Engineer: The target is an acetyltransferase from Gammaproteobacteria: MSKCAILGASGHGKVIAEIAELNGYNSICFFDDRWPEVSQVAHWQVIGTTKQLLENCSCFDAVIVAIGHNQTRIEKQSLLSQKGAHFPTFTHPTATVSQYSQIGEGTVVMAGAVINPFSTIGPSCIINTSATIDHDCVLDEGVHISPGANMAGGVHVGVGSWVGIGASVKQLIKIGNYAVIAAGAAVTRDVLDEQIVAGVPARPLIIKD

The starting design is a 74-residue minibinder: SAEKEAERKVKMRIYKQAAIDGYIQDEEDEDFLFEDFKDEKVRKKYVDALRNGKLGEELLNEFVEEFREDAAKR

Folding the sequences together gives this model.
Amino acid sequence: MSKCAILGASGHGKVIAEIAELNGYNSICFFDDRWPEVSQVAHWQVIGTTKQLLENCSCFDAVIVAIGHNQTRIEKQSLLSQKGAHFPTFTHPTATVSQYSQIGEGTVVMAGAVINPFSTIGPSCIINTSATIDHDCVLDEGVHISPGANMAGGVHVGVGSWVGIGASVKQLIKIGNYAVIAAGAAVTRDVLDEQIVAGVPARPLIIKD
Amino acid sequence: SAEKEAERKVKMRIYKQAAIDGYIQDEEDEDFLFEDFKDEKVRKKYVDALRNGKLGEELLNEFVEEFREDAAKR
């Protein structure tokens, strides 16, 4: 019986639990830092916090971090990897993933997602429901491509950036680290590190003090 | 001051989440900010946690979820 530990007892965690089952993991345990106050997610049990998982990760054939905040997910995966946790790639069976693509450890590829040839996806990424990553894209560590977002060919997305629901990114665009692309935005120009862009066409938003 | 820096961090996190969730899509939406929360006690709770060295990503995530629930009611 293949055992999977999921860190994060959330809606995202439930989706990942189903994908883990579809990938052959028949025994799923959740970990969440709200334990023991949170002891159950749907029909799955929450059996400890991050601390308990760190101490016991060798008991699991697979570990995955189901935390939406990109920096937190990166950090948790790094800590667990240092303790010898095994982070496979989880791909929903309905995703269309090119044999010529590369996908890093701990990345989840959701139902209906498309990853076209020669794209490289870093570790700890979320390629969410029906997102499309066209040919020759490079996604760095901890990137989240939200449901229905479309990355055209040759796009680069830097560490920890989050592309919002239904956003579209023009071919050959470079998006920096920890950038945010607002929901529905149409990105036609490069996005700098830490920038938040919105609209059609997307423009930088300036946050007032 | 430590309070001002903590408030800025919370504001930035809320603003990013609002953009991701579709509440901020153009310049006119930029005023959907942390100040739109009526509950000063929630804001102060987070600032006090930071000032006391208890600020963690889990508490910030909880606060962001409270924001999302409040925003969804509007």

How does it sit?

Analyst: Its first helix lies across target loops, against Trp162, Val180, Ala182, Ile196, Leu205 and Ile207. Binder Arg8 and Asp31 form salt bridges with target Asp209 and Lys208. Every structure and binding verdict here comes from computation, not experiment. Mutations are always in the binder, and the template is the best design so far.

Engineer: Lys16 lies against target Val180 and Ile196, while Glu30 grazes Ile206. If we introduce K16A+E30H, should we expect improvement?

Analyst: Yes, improvement is expected, and this becomes the template. Ala16 only brushes its neighbours, while His30 meets target Leu205 and hydrogen-bonds to Ile206's backbone. That bond may help, as may removing charge from a greasy surface.

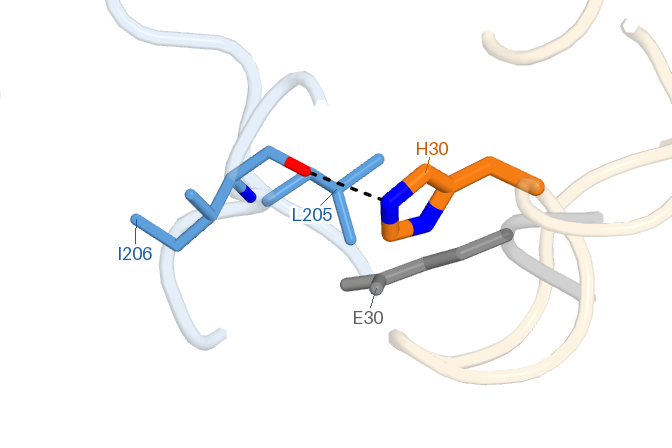
E30H beside target Leu205 and Ile206, with old side chains gray, new ones orange and target residues blue. Throughout, dashed lines are the polar contacts of just the one model drawn; only those that persist from model to model count as bonds in the text.

Engineer: Arg8 pairs with target Asp209, and Ile24 rests on Leu205. Claim: R8E+I24V beats the template. Agree?

Analyst: Disagree; predicted binding is far worse, with no reliable pose. Glutamate could repel target Asp209, and valine has less reach.

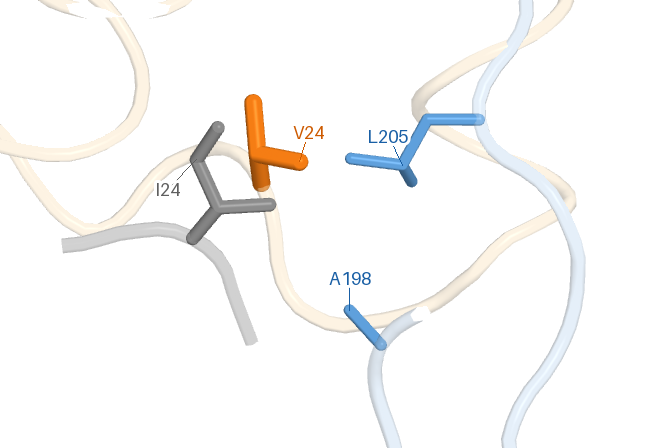
I24V overlaid on the earlier pose, with target Ala198 and Leu205.

Engineer: Arg13 touches target His69. Quick question: does R13M improve binding?

Analyst: No, it is predicted to bind worse, and its placement becomes uncertain. Arginine's contact may matter in this template.

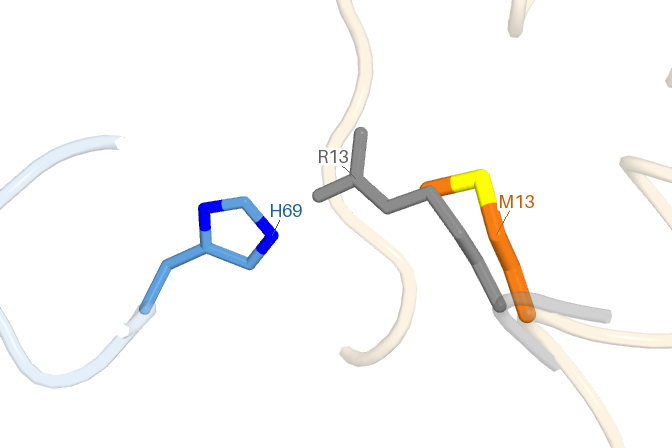
R13M near target His69.

Engineer: Besides that Arg13 contact, Tyr15 touches target Ile207, Ala16 skims Val180 and Ile196, and Ile20 meets Trp162 and Val180. Is R13M+Y15R+A16I+I20Q stronger or weaker?

Analyst: Stronger, by prediction, so all four carry forward. Arg15 lies along target Ile196 and Ile207 and pairs with Asp209. Ile16 and Gln20 both contact target Trp162 and Val180, and Gln20 hydrogen-bonds to Ile181's backbone. Met13 has no lasting partner, and the Asp31 salt bridge goes. Fuller packing and new polar bonds plausibly compensate, though no single mutation can take credit.

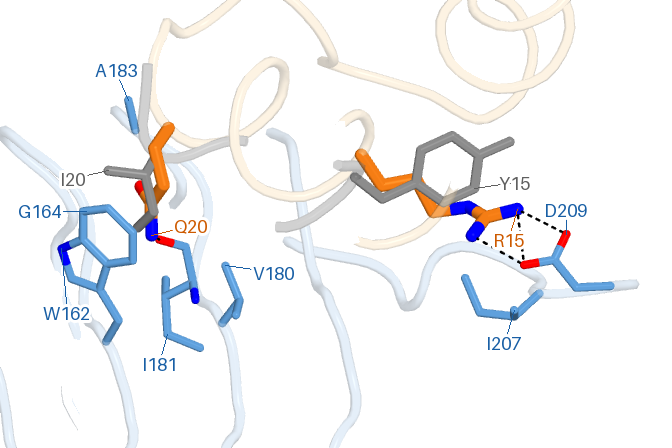
I20Q and Y15R among target Trp162, Val180, Ile181, Ile207 and Asp209.

Engineer: Lys11 touches target Asp209, and Met12 touches Ile207. How is binding affected by K11V+M12R?

Analyst: Very negatively, in the prediction. Arg12 hydrogen-bonds to the backbones of target Tyr178 and Glu194, but binder positions 8 and 11 lose touch with Asp209, and Arg15 loses its salt bridge there. Those losses may outweigh the gain.

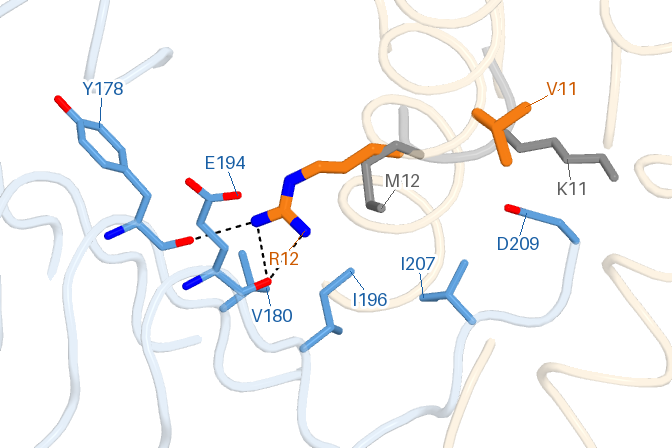
M12R and K11V near target Tyr178, Glu194, Ile207 and Asp209.

Engineer: Lys11 meets target Asp209, Ala19 meets Ala182 and Ala183, Gln20 bonds to Ile181, and Asp26 grazes Leu205. Should we expect improvement from K11M+A19V+Q20F+D26A?

Analyst: No, expect a steep decline, with no dependable pose. Valine may crowd a close backbone approach, and phenylalanine cannot supply glutamine's hydrogen bond.

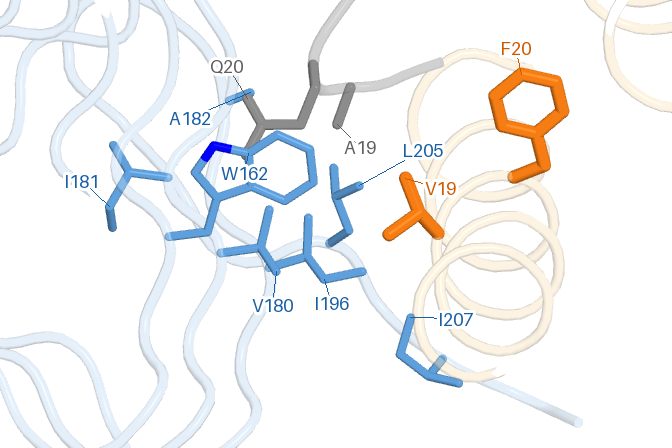
Q20F and A19V overlaid on the earlier pose, near target Trp162, Ile181 and Ala182.

Engineer: Met12 rests on target Ile207, and loop residue Gly56 has no steady partner. Claim: M12R+G56D binds better. Agree?

Analyst: Agree, it is predicted to, and it becomes the template. Arg12 again bonds to the backbones of target Tyr178 and Glu194, Ile16 gains Ile196, and Asp56 makes no lasting contact. Arginine suits exposed backbone oxygens, so valine at 11 may explain the earlier decline, although a contribution from Asp56 remains possible.

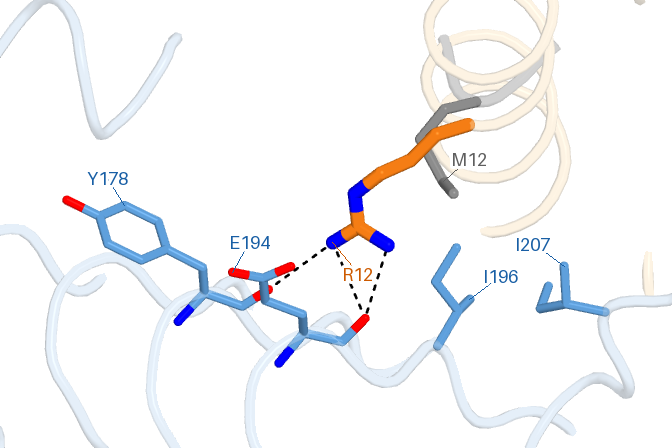
M12R with target Tyr178, Glu194, Ile196 and Ile207.

Engineer: Ile16 now touches target Trp162, Val180 and Ile196. Does I16A improve binding?

Analyst: No, modelled binding drops sharply. Alanine keeps the first two contacts but loses Ile196, the pose shifts, and Arg12's bonds disappear. Alanine served in an earlier template, but this arrangement seems to need isoleucine's bulk to seat the helix.

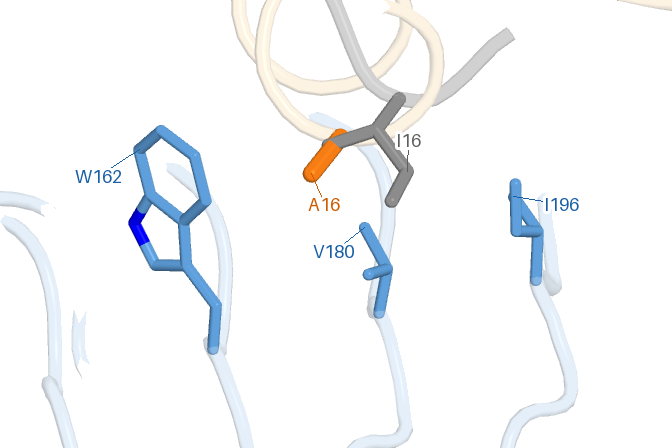
I16A against target Trp162, Val180 and Ile196.

Engineer: Ile16 fills that patch, Gly22 skims target Ala183, Glu27 bonds to Ile206's backbone, and Asp31 again pairs with Lys208. Is I16S+G22L+E27F+D31Y stronger or weaker?

Analyst: Much weaker, by prediction, with no settled pose. Serine offers little nonpolar surface, and the aromatics replace two polar anchors, so several causes are plausible.

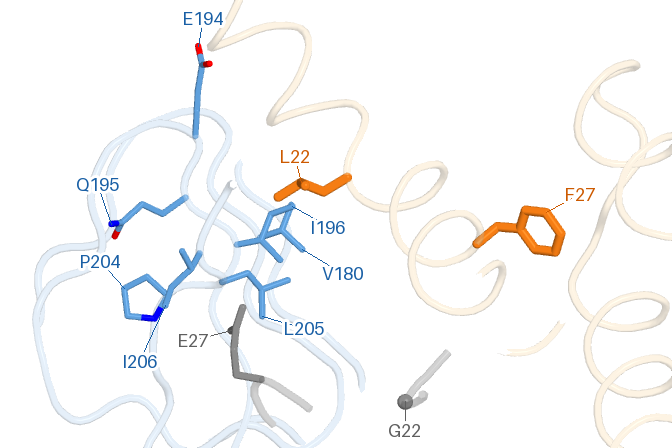
G22L and E27F overlaid on the earlier pose, near target Ile196, Leu205 and Ile206.

Engineer: Ile16 and Gln20 share target Trp162 and Val180, and Gln20 bonds to the backbones of Ile181 and Ala183. How is binding affected by I16E+Q20D?

Analyst: It is predicted to suffer badly, and no trustworthy pose emerges. Burying two carboxylates against hydrophobic residues is probably costly, and aspartate lacks glutamine's hydrogen-bond donor.

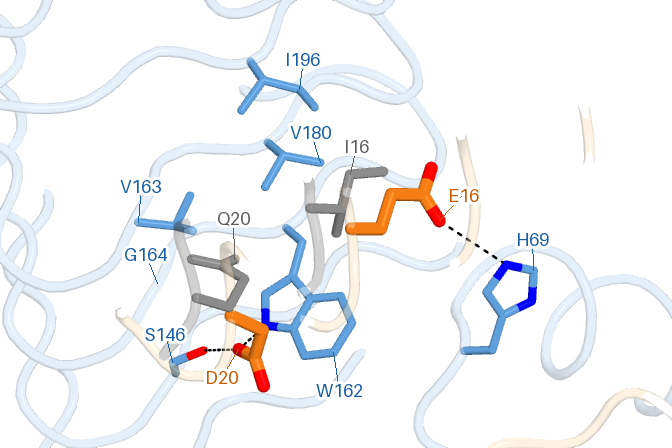
Q20D and I16E near target Trp162, Val180 and Ile196.

Engineer: Arg15 and Ile16 both touch target Ile196, Ile24 touches Leu205, and Glu27 bonds to Ile206. Should we expect improvement from R15E+I16M+I24V+E27K?

Analyst: No, expect a large decline, without a credible placement. Two charges reverse and two hydrophobic side chains change shape; any of these could unseat the binder.

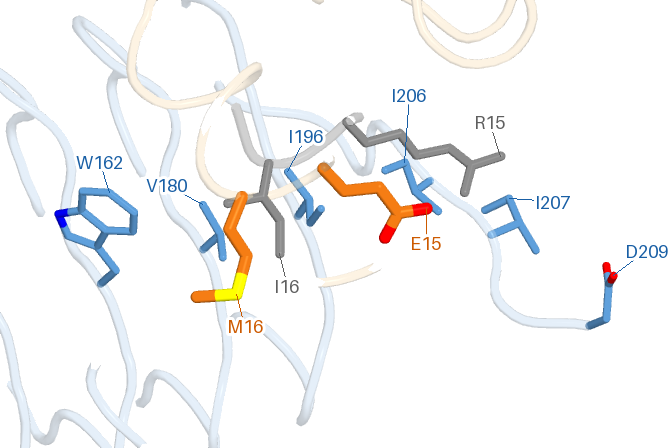
I16M and R15E near target Trp162, Ile196, Ile207 and Asp209.

Engineer: Ala19 nestles against target Ala182 and bonds backbone-to-backbone with Ala183, while Asp31 pairs with Lys208. Claim: A19G+D31A binds better. Agree?

Analyst: Disagree; predicted binding is far worse, and the pose is unresolved. Glycine removes a methyl group and may loosen the helix, while alanine cannot form the salt bridge.

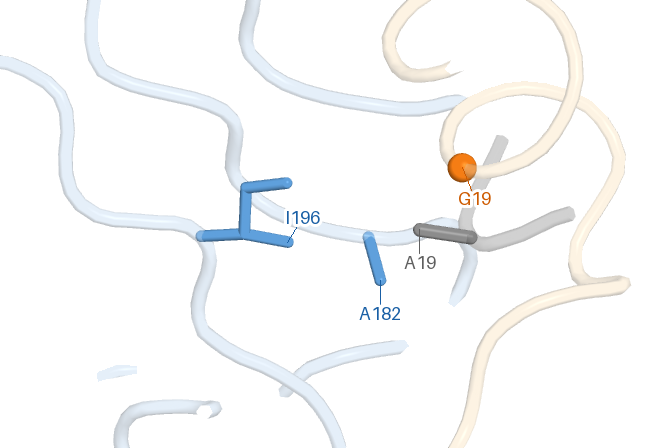
A19G beside target Ala182 and Ile196.

Engineer: His30 contacts target Leu205 and Ile206, bonding to the latter's backbone. Does H30F improve binding?

Analyst: No, computed binding is worse. Phenylalanine reaches target Ile196, Leu205 and Ile207 but cannot make that bond, and binder Arg15 and Ile16 lose Ile196. The larger ring may compete with its own neighbours.

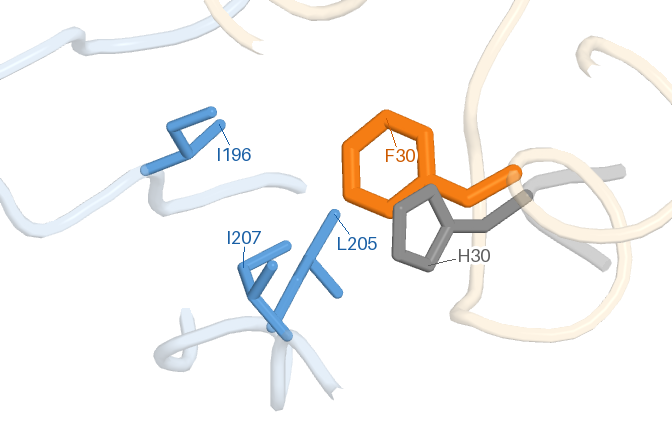
H30F with target Ile196, Leu205 and Ile207, the old binder overlaid on the new pose.

Engineer: Lys11, in the first helix, now has no steady target partner. Is K11Y stronger or weaker?

Analyst: It is predicted to be stronger, and becomes the template. Tyrosine has no steady partner either, so the contacts don't explain the gain.

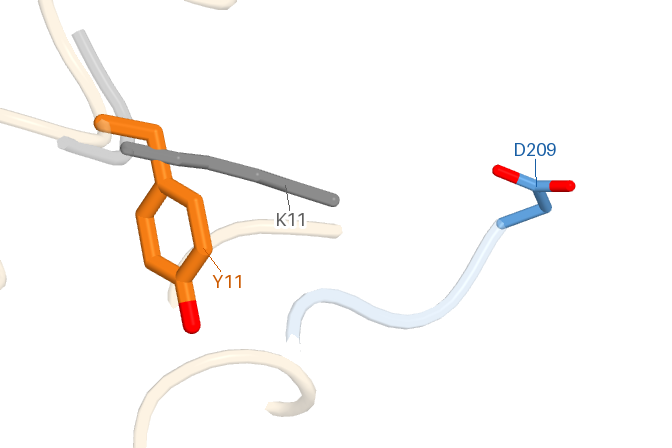
K11Y near target Asp209.

Engineer: Arg12 bonds to target Tyr178 and Glu194, Gln20 to Ala183, and His30 to Ile206, while Ile24 touches Leu205. How is binding affected by R12M+Q20I+I24T+H30E?

Analyst: It falls heavily in the prediction, leaving no convincing pose. Three positions revert to their starting residues, probably sacrificing backbone bonds, and threonine makes a greasy contact more polar.

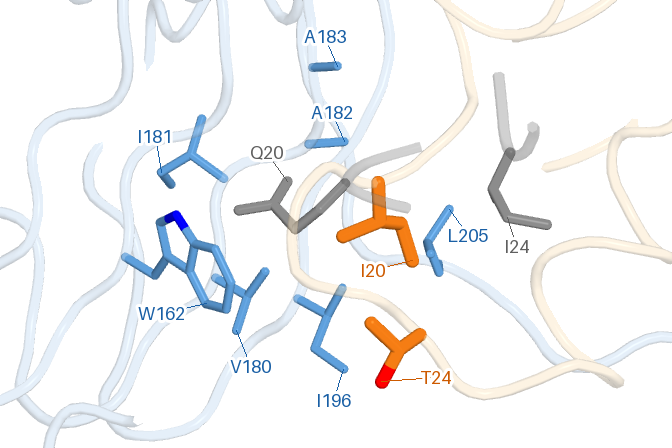
Q20I and I24T near target Trp162, Val180, Ala183 and Leu205.

Engineer: Gln25 grazes target Ala198 and Gly199, and Phe34 has no regular partner. Should we expect improvement from Q25L+F34N?

Analyst: No, expect a severe decline, with the placement in doubt. Such faint contacts don't explain it; phenylalanine might support the binder's own fold.

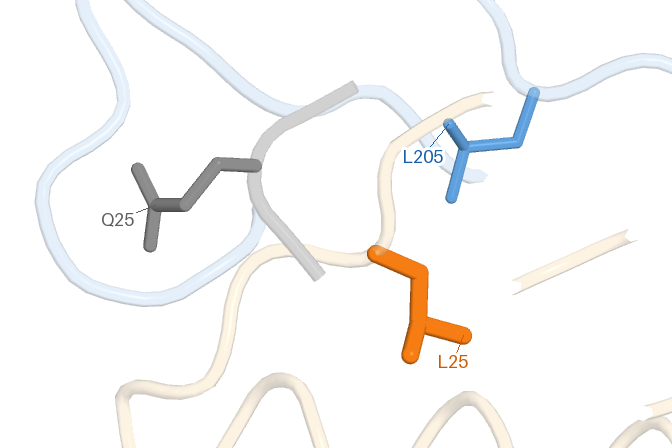
Q25L overlaid on the earlier pose, near target Leu205.

Engineer: Ile16 covers target Trp162, Val180 and Ile196, and His30 bonds to Ile206. Claim: I16A+H30E binds better. Agree?

Analyst: Disagree; predicted binding is far worse, with no clear pose. Alanine at 16 was already costly alone, and losing histidine may add to that.

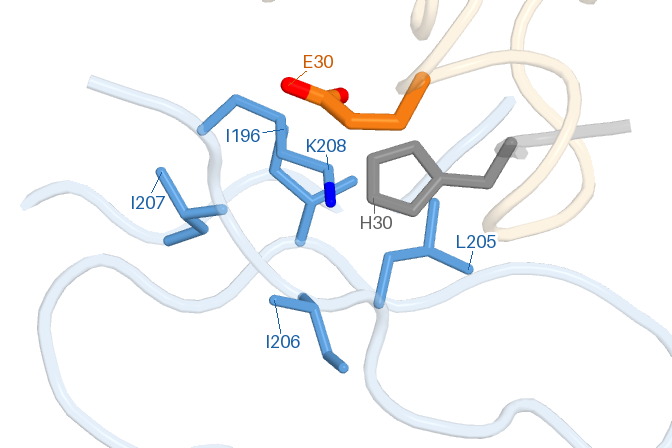
H30E near target Leu205, Ile206 and Lys208.

Engineer: Which design comes out best?

Analyst: The template that gained Tyr11, predicted to bind far better than the start, through a confidently modelled interface. It carries K11Y+M12R+R13M+Y15R+K16I+I20Q+E30H+G56D: SAEKEAERKVYRMIRIQAAQDGYIQDEEDHDFLFEDFKDEKVRKKYVDALRNGKLDEELLNEFVEEFREDAAKR

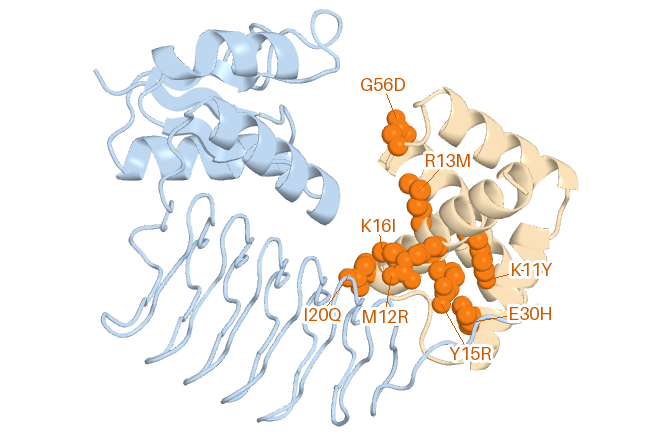
The final complex, with the target pale blue, the binder pale orange and side chains differing from the start as orange spheres.

Engineer: What does this target want from a binder?

Analyst: The predictions favor hydrophobic packing ringed by hydrogen bonds to the target's backbone. Binder position 16 wants isoleucine's bulk against target Trp162, Val180 and Ile196, with a small alanine at 19 beside Ala182 and Ile24 on Leu205. Around these, binder Arg12, Arg15, Gln20, Glu27 and His30 bond to the backbone at target Tyr178 and Glu194, Leu205, Ala183 and, for the last two, Ile206. Binder Asp31 pairs with target Lys208.

The predictions disfavor shrinking position 16 or replacing His30 with phenylalanine, both tested alone. Less certainly, because they came in combinations, avoid acids at 16 and 20, resizing Ala19, and trading the polar anchors for hydrophobic residues.